# Reading a minibinder's interface with a cupredoxin-like domain

A leucine on a target loop sits where the first and fourth helices of a 76-residue minibinder converge, while the third helix lies along neighbouring strands. The target is an EfeO-type cupredoxin-like domain-containing protein from Euzebya.

Target sequence: MRTLRVLLAIVAVAGAGCQAPVTTNELVMDDFAYRPTTINLPADTEGFELTLTNTGTVPHDFTVDGLPDDILVHLAVFEDASVPYRLPALPAGEYDVYCALEGHREAGMEARLRVR

Starting binder: MRRYRRKARRVYERFRGSPRFRALRREYRRKIREYRRRLRAGELAYFEAEAKLQREAPRASTTELALLMYLISRDA

All structures and binding effects described here are computed; none is measured. Each trial alters the working design, the best binder so far, and is judged against it. Substitutions always refer to the binder.

## Helix 2, away from the contact surface

Problem 1. Binder Glu27 has no lasting contact with the target. Does reversing its charge with p.Glu27Arg matter?

Solution. The variant ranks lower and is dropped. It has no reliable bound arrangement, so contacts cannot explain the result. Glutamate may help offset the many positive charges in its own helix.

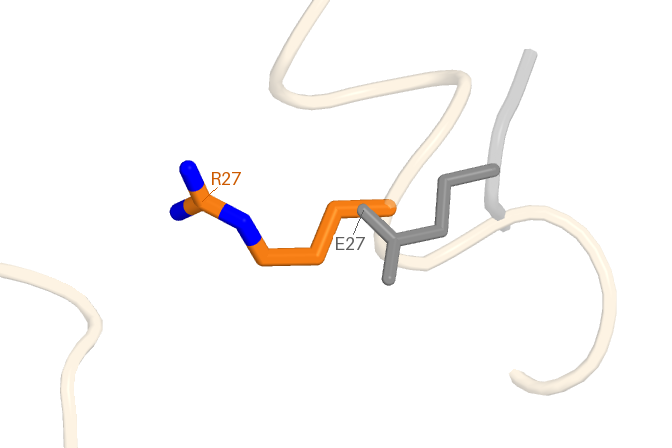
The site of p.Glu27Arg, with the old side chain gray and the new one orange; target residues, blue in close-ups, are too distant to appear. Each close-up shows one of several predicted models, with close polar atoms joined by dashes; only those that persist from model to model count as bonds in the text.

## Helices 4 and 1, around target Leu72

Problem 2. Binder Thr62, in helix 4, rests against target Tyr85 and Pro88 and hydrogen-bonds to the backbone of Arg86. What does p.Thr62Ser do?

Solution. Computed binding goes up, and serine enters the working design. It hydrogen-bonds to the backbone of target Leu72 and touches Val73 and Tyr85. Shedding a methyl group may let it settle closer to the target's main chain.

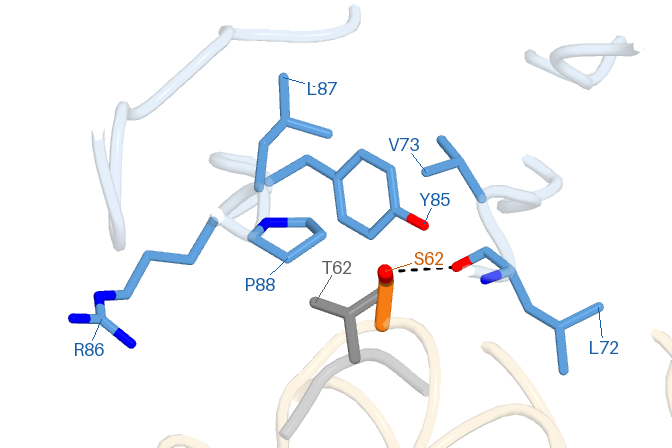
The p.Thr62Ser substitution among target Leu72, Val73, Tyr85, Arg86 and Pro88.

Problem 3. Next door, binder Thr63 hydrogen-bonds to the backbone of target Leu72. How does p.Thr63Trp fare?

Solution. It is predicted to impair binding severely, so threonine stays. The binder can no longer be placed with confidence. A bulky indole probably cannot fit where a small polar group meets the backbone.

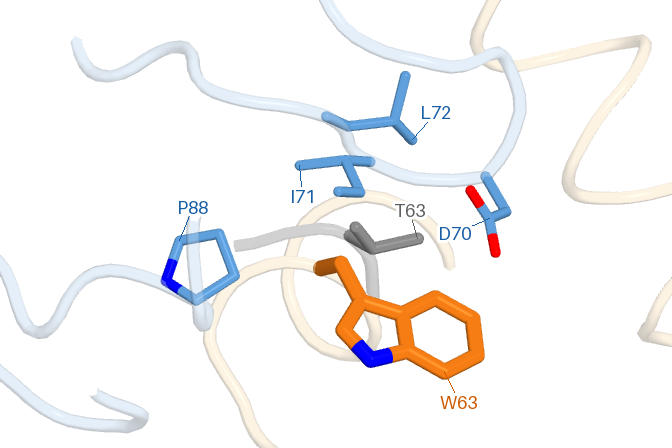
The p.Thr63Trp substitution beside target Asp70, Ile71, Leu72 and Pro88.

Problem 4. Binder Val11 leans on target Leu72 from helix 1. What follows from p.Val11Trp?

Solution. Computed binding drops sharply, and valine is retained. No dependable complex emerges. Both residues are hydrophobic, which suggests that size is the difficulty.

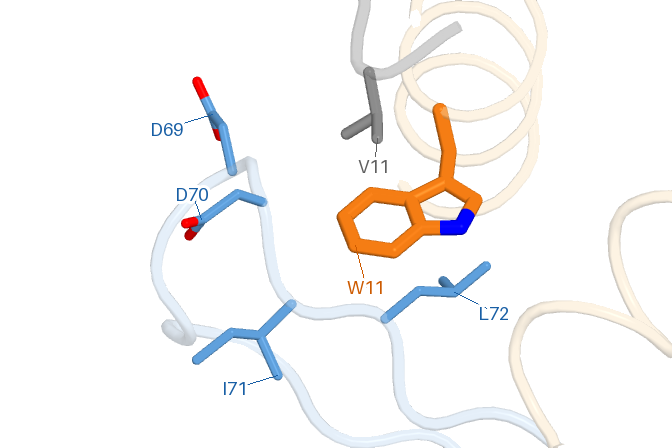
The p.Val11Trp substitution by the target loop from Asp69 to Leu72.

Problem 5. One turn earlier, binder Ala8 only grazes target Leu72. What is the effect of p.Ala8Asp?

Solution. It is expected to reduce affinity greatly and is rejected. The binding geometry becomes uncertain. Burying a carboxylate beside leucine would strip away its water without supplying a polar partner, and aspartate also favors helices less than alanine does.

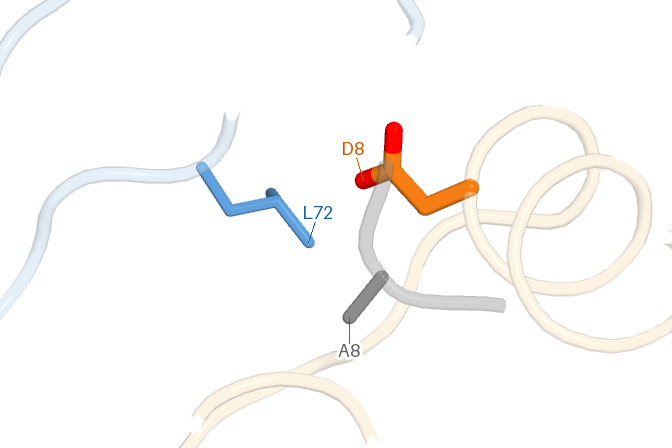
The p.Ala8Asp variant overlaid on the earlier design's pose, next to target Leu72.

Problem 6. Binder Tyr4, in helix 1, touches target Leu72 and His74, and binder Val11 also meets Leu72. Binder Ser62 bonds to that leucine's backbone and contacts target Val73 and Tyr85. How does p.Tyr4Leu+p.Val11Leu+p.Ser62Arg compare?

Solution. The combination ranks far lower, and none of it is kept. With no trustworthy placement, the cause is unclear: the lost aromatic ring or crowding at either enlarged position could contribute.

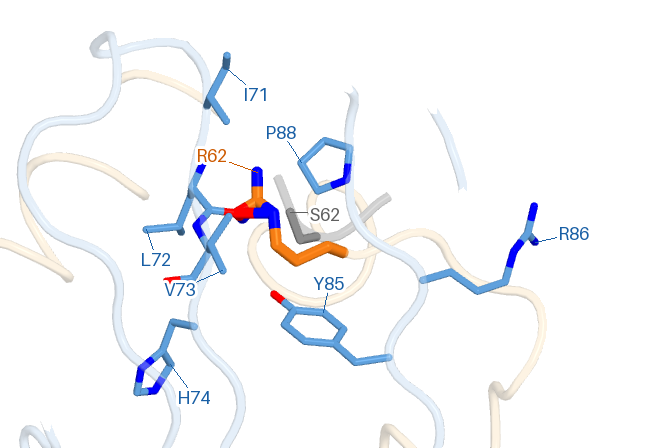
The p.Ser62Arg part of the trial, with target residues including Leu72, Val73, Tyr85 and Arg86.

## Helix 3 and the strands around target His74

Problem 7. Binder Gln54, in helix 3, lies against target Leu75 and hydrogen-bonds to the backbone of Pro84. What happens with p.Gln54His?

Solution. Computed binding rises steeply, and histidine is carried forward. It keeps the same partners, so the contacts alone do not explain the gain. Perhaps a flat, less flexible ring covers the leucine better while preserving the hydrogen bond.

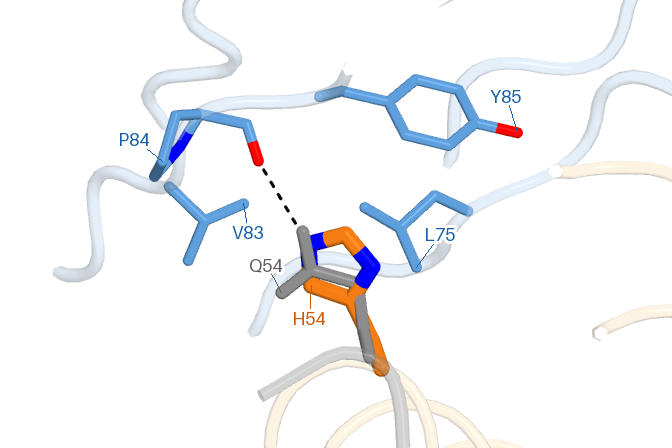
The p.Gln54His substitution facing target Leu75, Val83, Pro84 and Tyr85.

Problem 8. Binder Glu50, in helix 3, touches target Leu75 and hydrogen-bonds to His74 and the backbone of Ala76. Binder Tyr4 contacts target Leu72 and His74, while binder Ala8 skims Leu72. Where does p.Tyr4Glu+p.Ala8Glu+p.Glu50Asn rank?

Solution. It ranks much lower and is discarded. Glu4 has no stable partner, Glu8 presses against target Leu72, and Asn50 keeps target Leu75 and Ala76 but loses the bond to His74. Among other shifts, the salt bridge from binder Arg3 to target Asp65 disappears, while one forms from binder Arg14 to target Asp70. Acids beside a hydrophobic patch are a plausible cause, though no substitution is isolated.

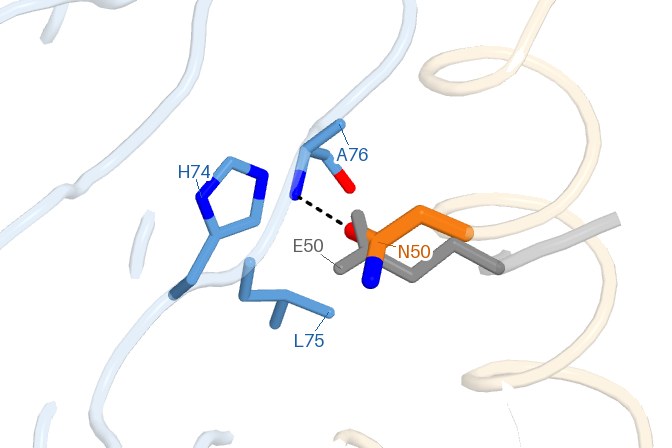
The p.Glu50Asn part of the trial, with target His74, Leu75 and Ala76.

Problem 9. Binder Phe47, also in helix 3, nestles among target His74, Ala76, Phe78 and Leu101. What does p.Phe47Trp bring?

Solution. It is predicted to improve binding and joins the working design. Tryptophan touches target Pro59 in place of His74 and keeps the other partners. Binder Glu50 now also rests on target His74, and binder Lys52 on target Phe78. This broad, nonpolar patch seems to have room for a larger ring.

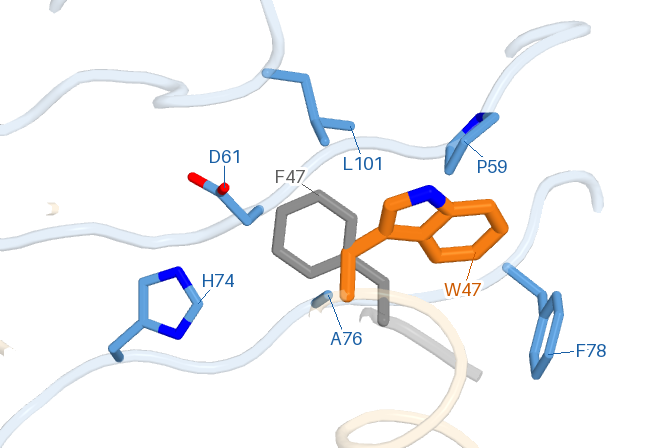
The p.Phe47Trp substitution amid target Pro59, His74, Ala76, Phe78 and Leu101.

## The rim: target Asp65, Tyr85 and Phe78

Problem 10. Binder Arg3, in helix 1, forms a salt bridge with target Asp65. What comes of p.Arg3Asn?

Solution. A large loss of affinity is predicted, so arginine remains. Asparagine, short and neutral, makes no persistent contact. Binder Met1 and Val11 lose target His74 and Leu72 respectively, although new contacts appear with target Asp70 and Arg86. The salt bridge probably helps hold helix 1 in position.

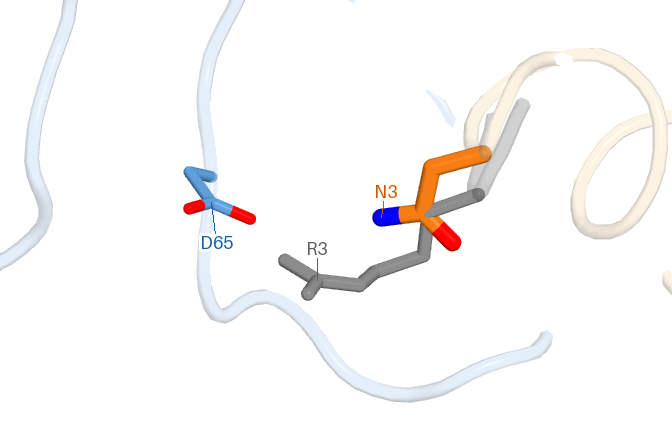
The p.Arg3Asn substitution opposite target Asp65.

Problem 11. In the current working design, binder Ser62 sits against target Tyr85. How does the interface respond to p.Ser62Leu?

Solution. Computed binding falls a long way, and serine stays. Leucine only brushes target Leu72 and the stretch from Tyr85 to Pro88, while helix 3 loses contacts with target Ala76, Phe78 and Val83. Extra bulk may lever the binder away, consistent with serine outranking threonine.

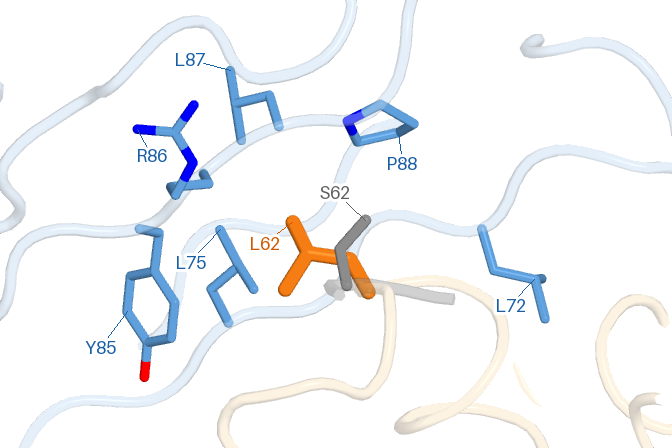
The p.Ser62Leu substitution near target Leu72, Leu75 and Tyr85 through Pro88.

Problem 12. Binder Lys52, in helix 3, lies along target Phe78. What does p.Lys52Glu change?

Solution. It is predicted to be strongly deleterious and is set aside. Glutamate scarcely reaches the ring. A long, positive side chain likely suits an aromatic partner, and this acidic target, better than a shorter, negative one.

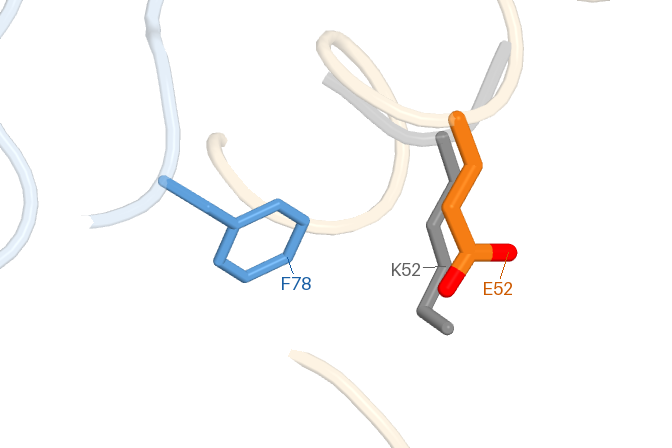
The p.Lys52Glu substitution alongside target Phe78.

## Target His74 and the loop before it

Problem 13. Binder Tyr46, in helix 3, makes only glancing contact with target His74. How does p.Tyr46His turn out?

Solution. The design ranks lower, so tyrosine is kept. Histidine finds no consistent partner, although binder Thr63 gains contact with target Leu72. These small shifts offer no clear explanation.

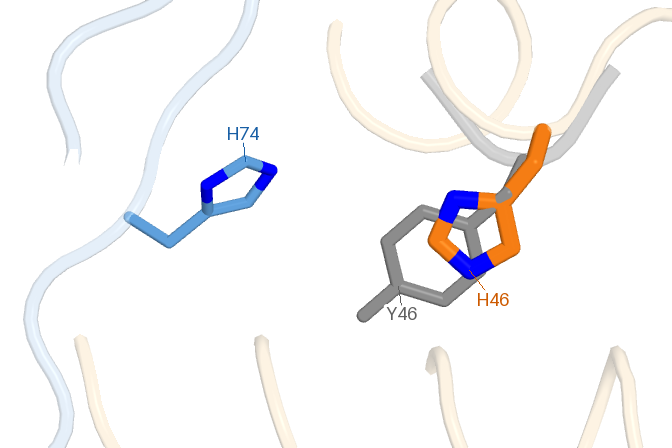
The p.Tyr46His substitution near target His74.

Problem 14. Binder Tyr4 covers target Leu72, Val73 and His74. Binder Glu27 remains off the interface, and binder Ala66, in helix 4, touches target Leu72. What results from p.Tyr4Phe+p.Glu27Arg+p.Ala66Gly?

Solution. Together they are expected to enhance affinity, and all are adopted. Phe4 meets target Thr63, Leu72 and His74, Arg27 still has no partner, and Gly66 hardly reaches target Leu72. Binder Val11 gains target Asp69, while binder Arg14 and Phe15 gain target Asp70, suggesting that helix 1 sits more snugly. No single substitution can take the credit, and p.Glu27Arg alone ranks lower in the starting design.

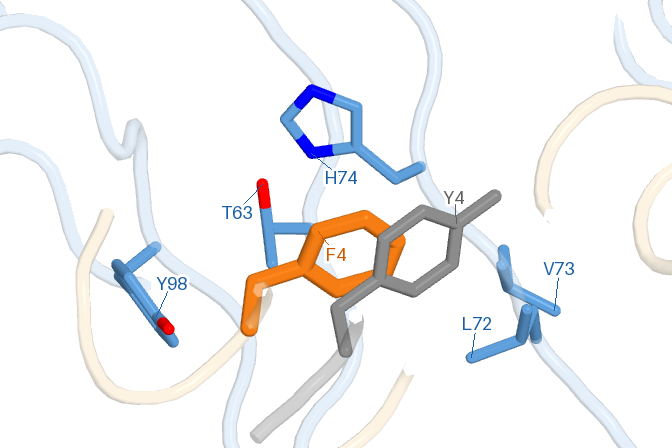
The p.Tyr4Phe part of the trial, with target Thr63, Leu72, Val73, His74 and Tyr98.

Problem 15. Binder Phe15, late in helix 1, rests on target Asp70. What should we expect from p.Phe15Pro?

Solution. Computed binding goes down heavily, and phenylalanine stays. The variant has no convincing docked position. Proline lacks the amide hydrogen used in helical hydrogen bonds, so it may distort the helix as well as removing the ring's contact.

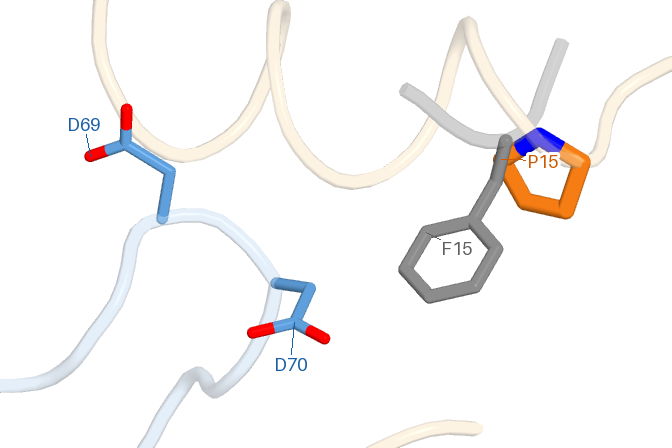
The p.Phe15Pro substitution beside target Asp69 and Asp70.

## Helix 3, facing target Phe78 and Leu75

Problem 16. Binder Lys52 still contacts target Phe78. Where does p.Lys52Arg land?

Solution. It is predicted to be roughly neutral, and the working design keeps lysine. Arginine lies against the same ring, supporting the idea that length and positive charge are what count here.

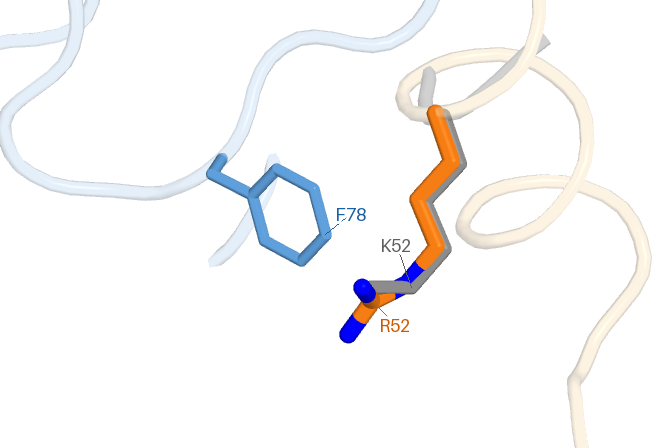
The p.Lys52Arg substitution next to target Phe78.

Problem 17. Binder His54 now touches target Leu75 and Val83 and hydrogen-bonds to the backbone of Pro84. What does p.His54Gln do in this setting?

Solution. The reversion ranks far lower, leaving histidine in place. Glutamine keeps target Leu75 and the hydrogen bond but loses Val83, and binder Trp47 loses target Ala76. Since both residues make the bond, histidine's advantage probably comes from its shape.

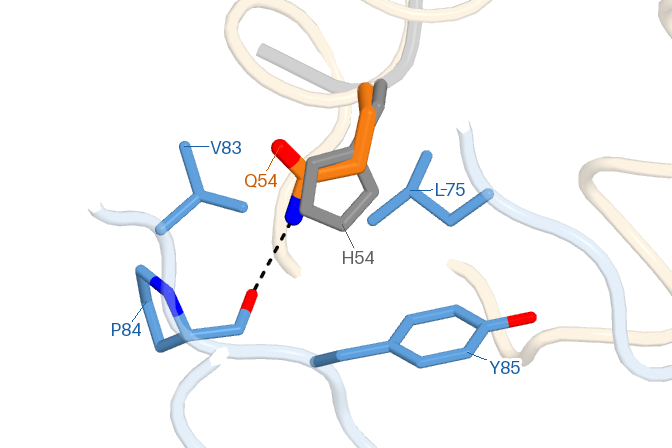
The p.His54Gln substitution with target Leu75, Val83, Pro84 and Tyr85.

## The whole interface

The best design is the one from trial 14, carrying p.Tyr4Phe+p.Glu27Arg+p.Phe47Trp+p.Gln54His+p.Thr62Ser+p.Ala66Gly. It ranks far higher than the start, and its interface is predicted with confidence.

Final binder: MRRFRRKARRVYERFRGSPRFRALRRRYRRKIREYRRRLRAGELAYWEAEAKLHREAPRASSTELGLLMYLISRDA

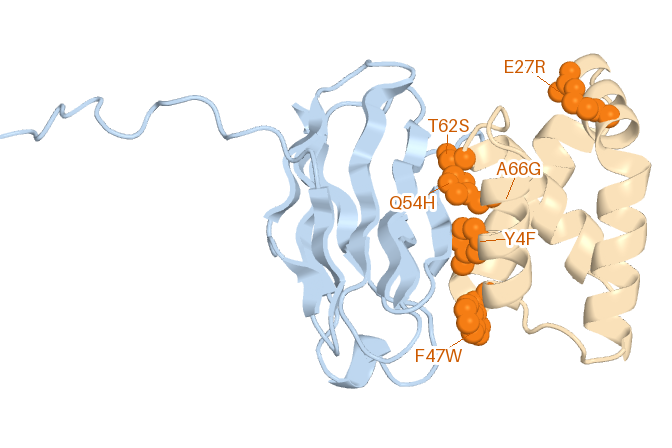
The final complex, with the target pale blue, the binder pale orange and side chains that differ from the start as orange spheres.

On binder helix 3, the predictions favor rings over the target's nonpolar patches: tryptophan at 47 against Pro59, Ala76, Phe78 and Leu101, and histidine at 54 against Leu75 and Val83, bonded to the Pro84 backbone. Between them, binder Glu50 supplies hydrogen bonds, and position 52 suits lysine or arginine.

On helix 1, they favor arginine at 3 for target Asp65, with compact nonpolar residues at 8 and 11 around target Leu72. An aromatic ring at 4 also appears suitable, though that position changes only in combinations. On helix 4, small hydroxyl-bearing residues, Ser62 and Thr63, fare best against the target backbone.

The predictions argue against bulky residues at binder positions 11, 62 and 63, acids at 8 and 52, proline at 15, and histidine in place of Tyr46.